# Side-chain swaps in a minibinder for a Cecembia DUF4440 protein

Target, a DUF4440 domain-containing protein from Cecembia (possibly one domain of it): MKTYTFIFVLLISLFACKAIERETNQLESVEKTVEELFGAMMEADEGSLTLLLSEDLSYGHSSGVIQSKNEFIDEILSGKPIKLTNIRVENQTIDISDNVAIVRHTFLSDGINAEGETVPIRIGNCLVWKKENDMWKLLVRQAFRL

Starting minibinder, 66 residues: QPSSISRREFKELVRRAKAVVEEQKRKGKLTEDVKKLEELAQYENIDDDLMDFFAEKIQEILKKLQ

Structure prediction before any mutation:
């Protein structure tokens, strides 16, 4: 009797440990994907942007403008009106439910115009990622004024 | 931080810039400042966090062209 109780408690503990490890791995995967997006934006890397962005991307600006995948990529490749450099975030949160990840943060960047003048960027971001074929793809980005 | 320009005020400033560009072009004055002002005037729907920076640049050029 007590032997079965000990074995049952041990199995529950091993299951809980495995579940925690899986959640940690998913969080790290989303964090890495967010950093890959920022790198691709700063380098104007069309190949990486194509892989990271959903075909159904809805890329919303604080102005109310919404861009499709191709419109967003074209803007990044143009480097206009502002090229993004030194992208970093503050107060990032990640909430994962099944194959959806919601990332919120304050987005910071040193924007550079065509004349080399720097404009500091500080804006709120909400990113919605959808996991497709074991890859996180950006489905929604919405910026908002803080 | 100083007071921020509103979206409505920014769009009005862009409309003013476009009018000045057209006036300068009619006078045959296609200077570097006029070309820069014309480029800036394309961005009336720029993100809110960039409006103050772009407004300052537009106003600086408008002052020069007075």

The site spanned target strands and loops. From the binder's first two helices, R7 touched target S63 and K36 formed a salt bridge with E115. In the following binder loop, Y43 and I46 rested against target P81, N45 met S63 and V65, and D47 hydrogen-bonded to H61. Along the binder's third helix, D48 met target S62 and R145, L50 and F53 lay near V119, F54 covered P81 and I82, and K57 paired with E117.

All structures and binding outcomes here were computed, not measured. Each candidate carried one swap and was compared with the template, the best design up to that point. A swap was carried forward only when it was predicted to improve on the template.

## 1. E12→A

With E12→A in place, the binder was predicted to hold the target about as tightly as before. Neither glutamate nor alanine at this first-helix position made a lasting contact with the target, so removing the charge probably cost the interface little. The starting design remained the template.

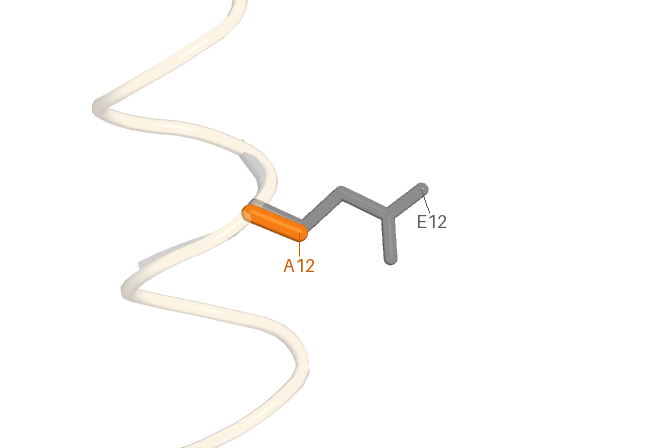
E12→A, with no target residue near enough to draw; in the close-ups the old side chain is gray, the new one orange and target residues blue. These views use one predicted model apiece and draw its polar contacts as dashes; the text goes by what most predictions agree on, which may be fewer bonds.

## 2. D47→M

Candidate D47→M behaved as a weaker binder in the prediction. The loop aspartate had leaned against target H61 and hydrogen-bonded to it, whereas the methionine candidate could not be placed reliably on the target. Methionine is longer, uncharged and a poor hydrogen-bond partner, which probably suited this polar spot badly.

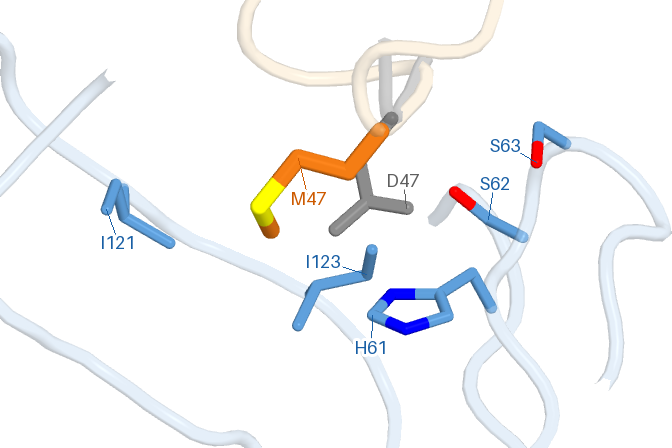
D47→M, shown with target H61, S62, S63, I121 and I123.

## 3. D47→Y

Following D47→Y, the binder was expected to bind more weakly. Again the model found no convincing arrangement for the complex. Tyrosine can form hydrogen bonds, but its hydroxyl sits at the far end of a bulky ring, so it was unlikely to reproduce the short reach from aspartate to target H61.

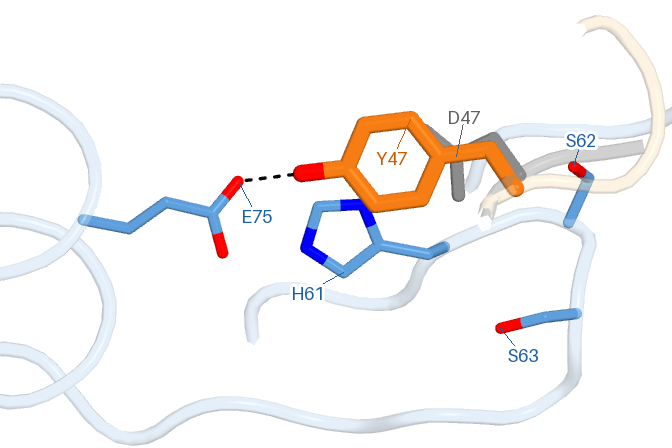
D47→Y, shown with target H61, S62, S63 and E75.

## 4. K36→Y

The K36→Y candidate's predicted affinity decreased. Lysine had extended from the second helix to form a salt bridge with target E115. With tyrosine, the binder's position became uncertain. A neutral ring cannot balance a glutamate's charge, so losing that attraction was a plausible cause.

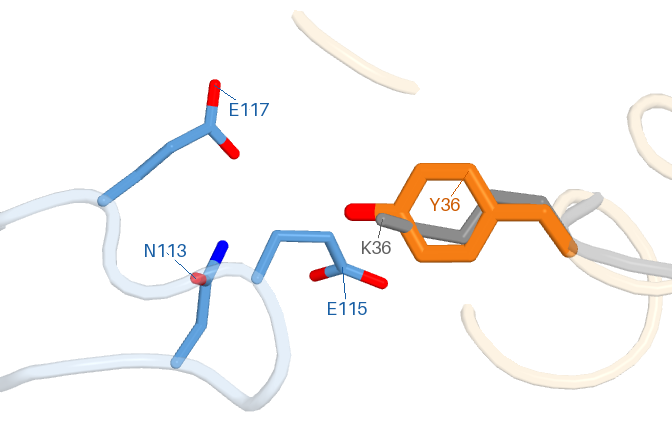
K36→Y laid onto the template's pose, with target N113, E115 and E117.

## 5. D49→N

The D49→N swap seemed to hurt predicted binding. Early in the third helix, the aspartate had only grazed target I121, R122 and I123, yet asparagine left the complex without a dependable model. The two side chains are nearly the same size, which pointed to charge or hydrogen bonding, although such faint contacts explained little.

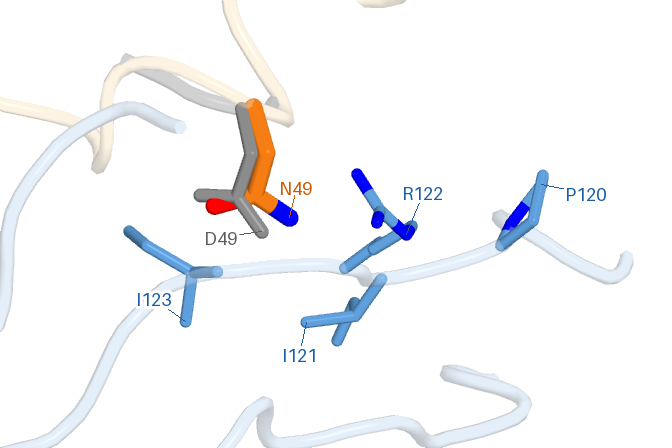
D49→N, shown with target P120, I121, R122 and I123.

## 6. F53→H

For F53→H, the modelled affinity improved. Phenylalanine in the third helix had simply rested against target V119. Histidine kept that contact and added a hydrogen bond to target N113. Elsewhere, binder D48 gained a side-chain hydrogen bond to target S62, while L50 lost touch with V119.

Histidine offers both a flat ring and polar nitrogens, which probably suited a patch where a valine lies near an asparagine. This candidate became the template.

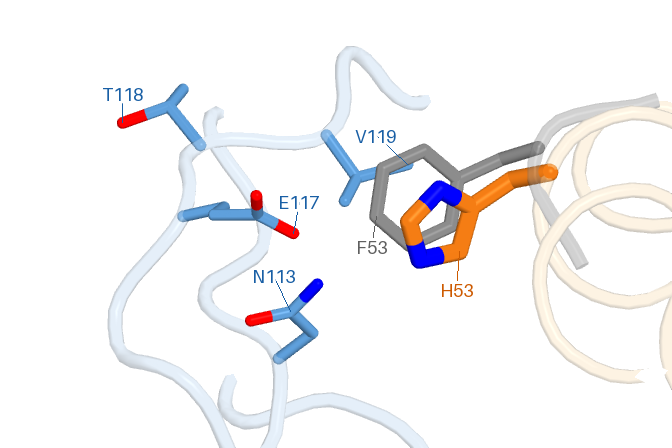
F53→H, shown with target N113, E117, T118 and V119.

## 7. L62→I

Once L62→I was introduced, the binder was predicted to grip the target more tightly. Binder position 62 lies late in the third helix, and neither side chain made a persistent contact with the target, so the contacts did not explain the gain. Isoleucine's different branching may have adjusted the binder's own packing. The swap joined F53→H in the template.

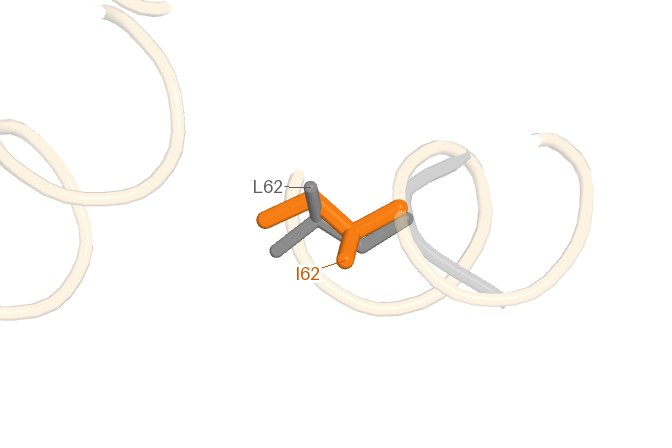
L62→I, with no target residue close enough to be drawn.

## 8. D48→S

Candidate D48→S was modelled as a severely compromised binder. At the start of the third helix, the template's aspartate hydrogen-bonded to target S62 and formed a salt bridge with R145. Serine still hydrogen-bonded to both residues but could not supply the charge pairing.

Neighboring binder D47 also lost contacts it held in this template: a hydrogen bond to the target's S62 backbone, contact with I123 and a salt bridge with R141. The aspartate at 48 therefore seemed to support its neighbor as well.

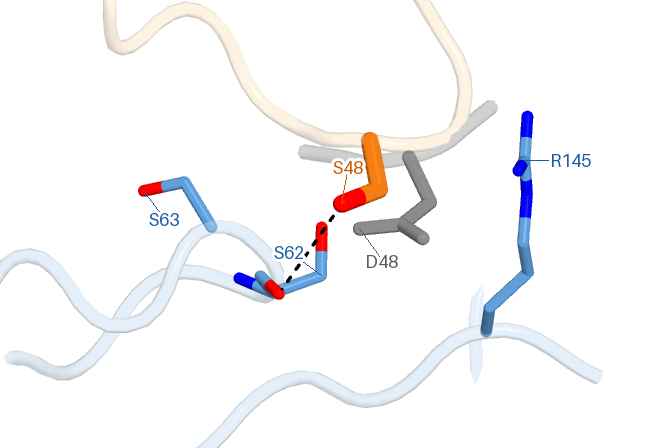
D48→S, shown with target S62, S63 and R145.

## 9. Y43→N

After Y43→N, predicted binding was much weaker. The loop tyrosine had lain against target P81, which asparagine scarcely reached. Aromatic rings often fit well against proline, and a small polar amide probably offered too little surface to substitute.

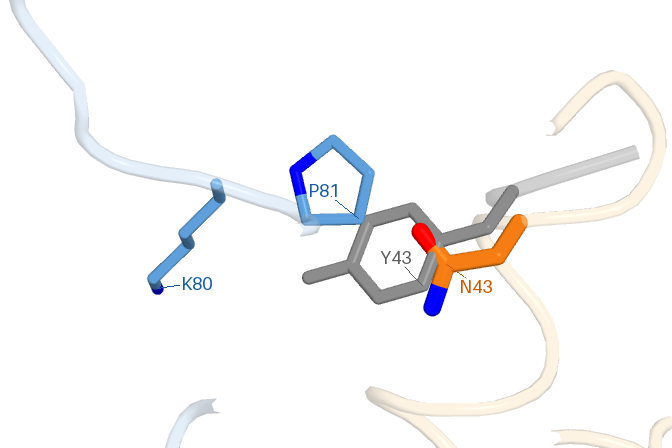
Y43→N, shown with target K80 and P81.

## 10. N45→G

The N45→G candidate's computed affinity increased. The loop asparagine had hydrogen-bonded to target S63 through its backbone and touched V65. Glycine kept the backbone bond and gave up the V65 contact.

Glycine can adopt backbone angles that are awkward for other residues, so the loop may have settled more comfortably without a side chain here. The template now carried F53→H/L62→I/N45→G.

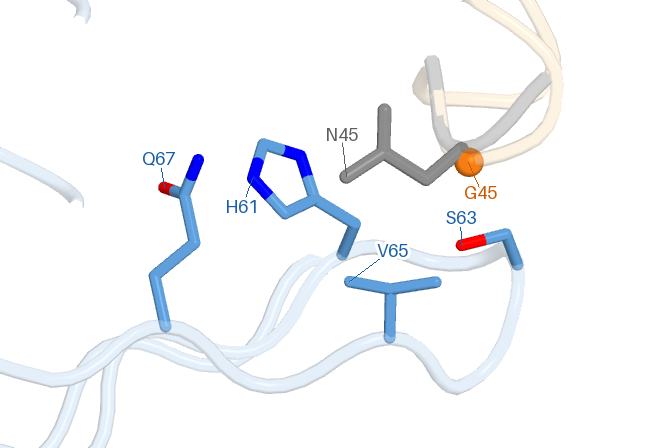
N45→G, shown with target H61, S63, V65 and Q67.

## 11. D47→E

The D47→E swap appeared to hurt badly in the prediction. Glutamate preserved the aspartate's contacts with target H61, S62, I123 and R141 and added another hydrogen bond to S62. Binder I46 and D48 also gained contact with target P81 and S62, respectively, but the salt bridge from K36 to target E115 disappeared.

These contacts did not readily explain so large a drop. The extra methylene may have shifted the binder, making length matter as well as charge.

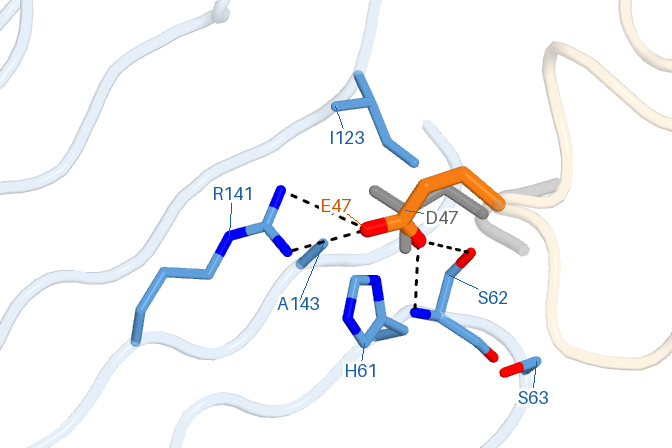
D47→E, shown with target H61, S62, S63, I123, R141 and A143.

## 12. G45→D

With G45→D, the modelled affinity worsened sharply. Aspartate kept the backbone bond to target S63 and restored contact with V65. Binder D47 gained a hydrogen bond to target S62, while E39 stopped lying against K80.

Both asparagine and aspartate touched V65, and both fared worse than glycine. That suggested the loop benefited more from flexibility or free space than from this contact. Glycine stayed in the template.

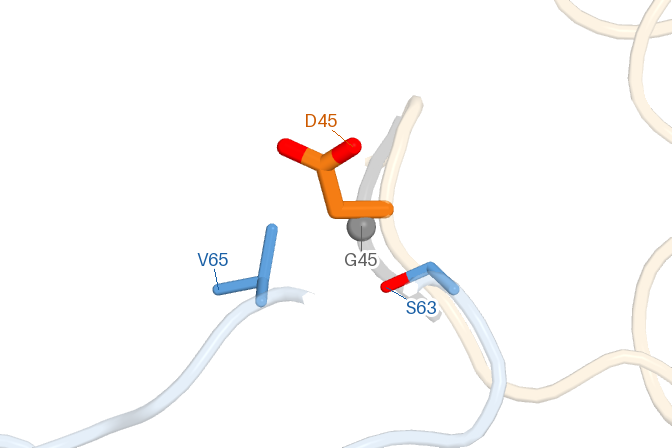
G45→D, shown with target S63 and V65.

## 13. K36→L

Once K36→L was made, the binder was predicted to hold the target far more loosely. Leucine removed the charge that had paired with target E115, and no trustworthy placement emerged. An aromatic and an aliphatic replacement had now both fallen short, supporting the inference that this position needed its positive charge.

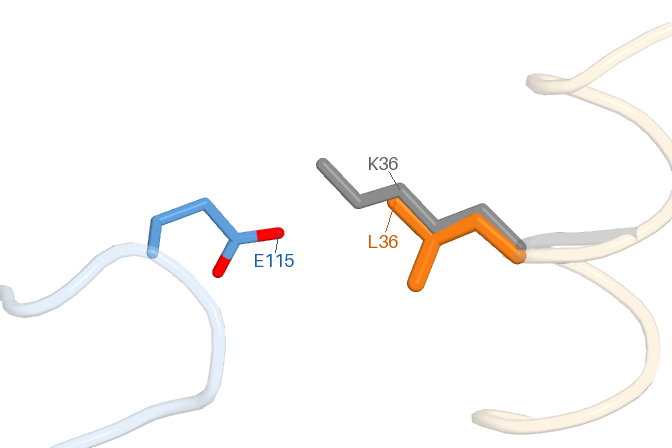
K36→L laid onto the template's pose, with target E115.

## 14. E39→R

Candidate E39→R came out of the prediction as a much poorer binder. In the template, this second-helix glutamate lay against target K80 and formed a salt bridge with it. The arginine candidate had no well-defined position on the target. Reversing the charge probably turned an attraction into a repulsion.

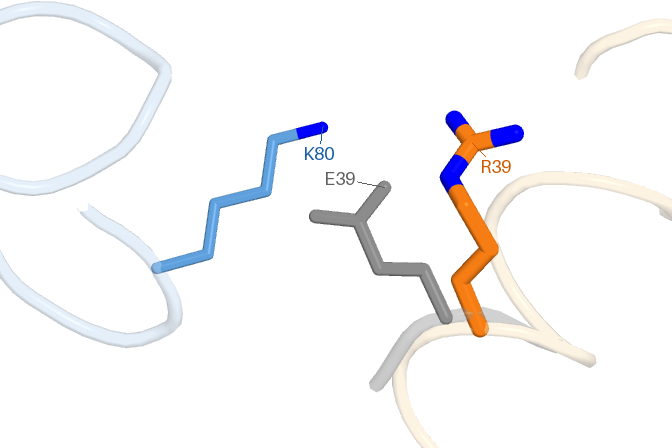
E39→R, shown with target K80.

## 15. D49→N

Following D49→N, this time on the updated template, the binder was expected to bind far more weakly. The aspartate now hydrogen-bonded to the backbone of target R122 and sat against R122 and I123. Asparagine retained only the I123 contact, although binder D47 gained a hydrogen bond to target S62.

A carboxylate accepts hydrogen bonds more strongly than an amide does, and it suits the neighborhood of an arginine. That could account for asparagine faring poorly on both templates.

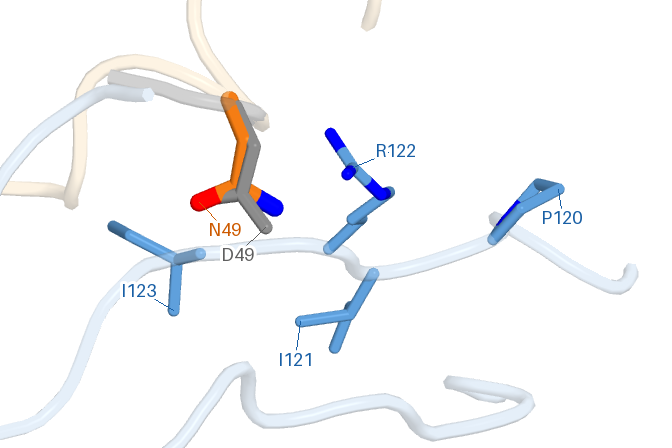
D49→N, shown with target P120, I121, R122 and I123.

## 16. Y43→Q

The Y43→Q candidate's predicted affinity fell steeply. Glutamine, longer than asparagine, maintained the tyrosine's contact with target P81, and binder D47 gained a hydrogen bond to target S62. Reaching the proline was apparently not enough. A flexible amide probably could not match the broad, rigid face of a ring.

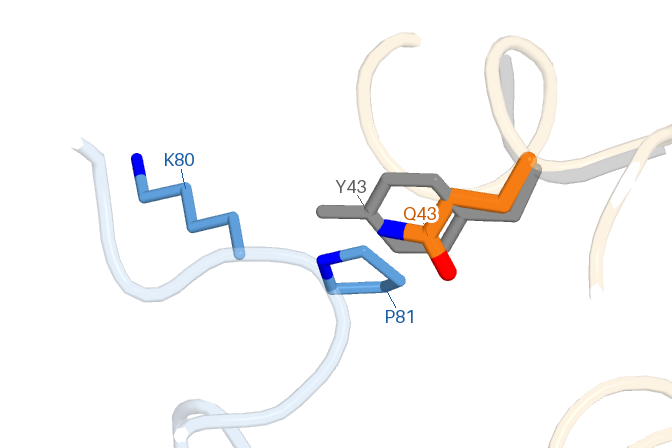
Y43→Q, shown with target K80 and P81.

## 17. D47→S

The D47→S swap seemed to do major harm to modelled binding. The aspartate had linked target H61, S62, I123 and R141, and with serine the complex could not be modelled with confidence. Serine is shorter and uncharged, so it could not replace the R141 salt bridge. Together with methionine, tyrosine and glutamate, it suggested that this spot required both aspartate's charge and its length.

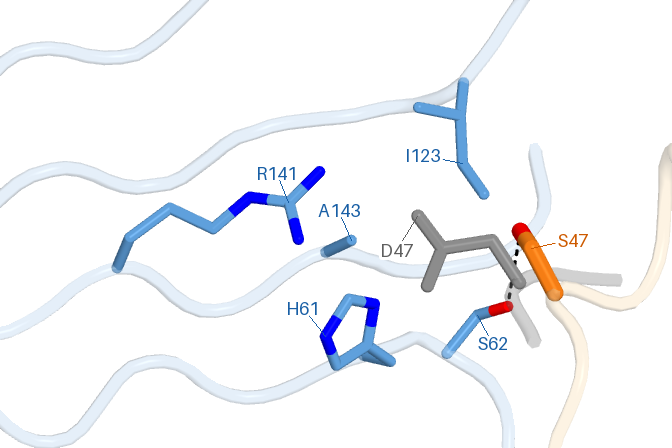
D47→S, shown with target H61, S62, I123, R141 and A143.

## 18. Y43→A

For Y43→A, the computed affinity worsened greatly. Alanine still touched target P81. Binder D47 lost its hydrogen bond to target H61 and gained one to S62, while K57 picked up a salt bridge with E115. Since a small nonpolar residue fared poorly, as the amides had, the likeliest common cause was the missing tyrosine ring.

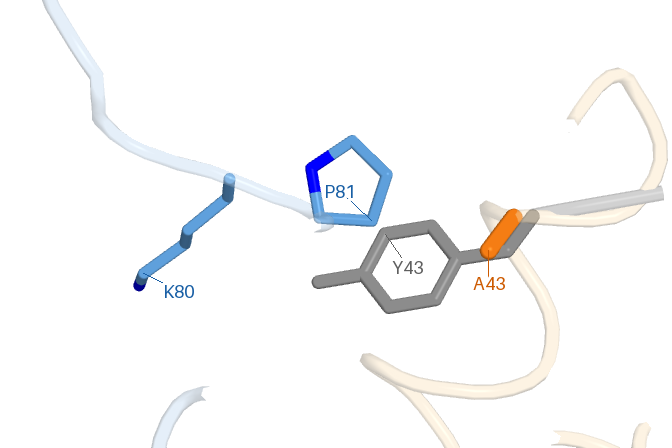
Y43→A, shown with target K80 and P81.

## 19. F54→V

With F54→V in place, the binder was predicted to bind much more loosely. Phenylalanine had reached from the third helix to target P81 and I82, whereas valine made no sustained contact with the target. Binder I46 moved into contact with P81, apparently without compensating. Valine is hydrophobic too, but was probably too short to cover this patch.

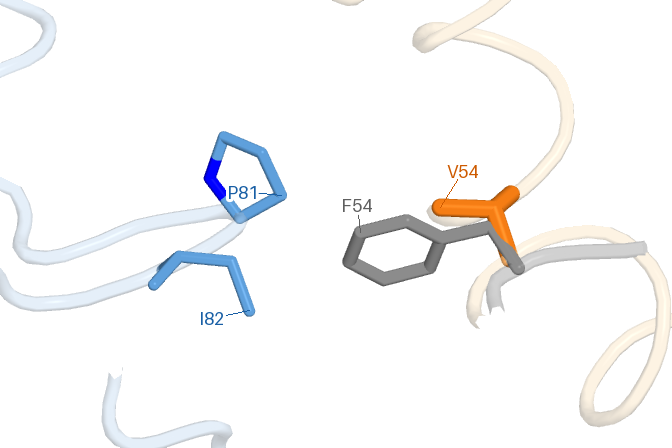
F54→V, shown with target P81 and I82.

## The final design

The best design overall carried F53→H/L62→I/N45→G. It was predicted to bind far better than the starting design, with a confidently modelled interface.

Final sequence: QPSSISRREFKELVRRAKAVVEEQKRKGKLTEDVKKLEELAQYEGIDDDLMDHFAEKIQEIIKKLQ

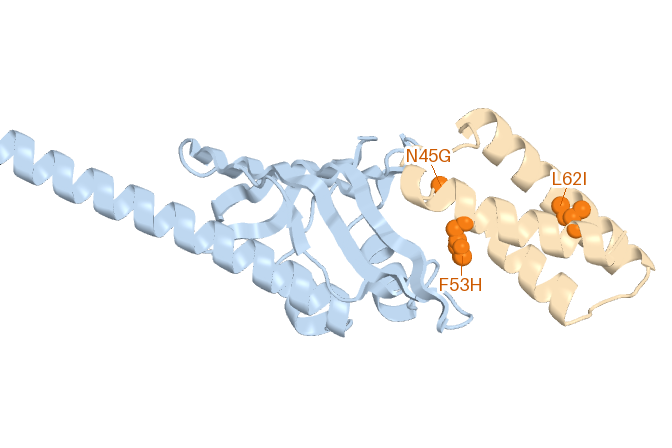
The whole final complex, with the target pale blue, the binder pale orange and the side chains that differ from the start as orange spheres.

## What the target wants from a binder

The predictions favored a run of aspartates at binder positions 47 to 49. D47 engaged target H61, S62, I123 and R141, D48 engaged S62 and R145, and D49 bonded to the R122 backbone. On the second helix, they favored complementary charges: binder K36 opposite target E115, and E39 opposite K80.

Around target P81 and I82, the models preferred the large aromatic side chains of binder Y43 and F54. They favored histidine at 53, where a polar ring served both target V119 and N113, and glycine at 45, which met S63 through its backbone. Isoleucine at binder position 62 was preferred for reasons the contacts did not reveal. Binder R7, L50 and K57 also met the target in the final model, at S63, I82 and E117 respectively, but were never varied.

The predictions argued against neutralizing or reversing the tested interface charges, lengthening D47, shrinking Y43 or F54, and placing asparagine or aspartate at 45. Even swaps that kept their contacts could lower predicted affinity sharply, so the models favored matching each side chain's size, shape and charge to its patch of the target.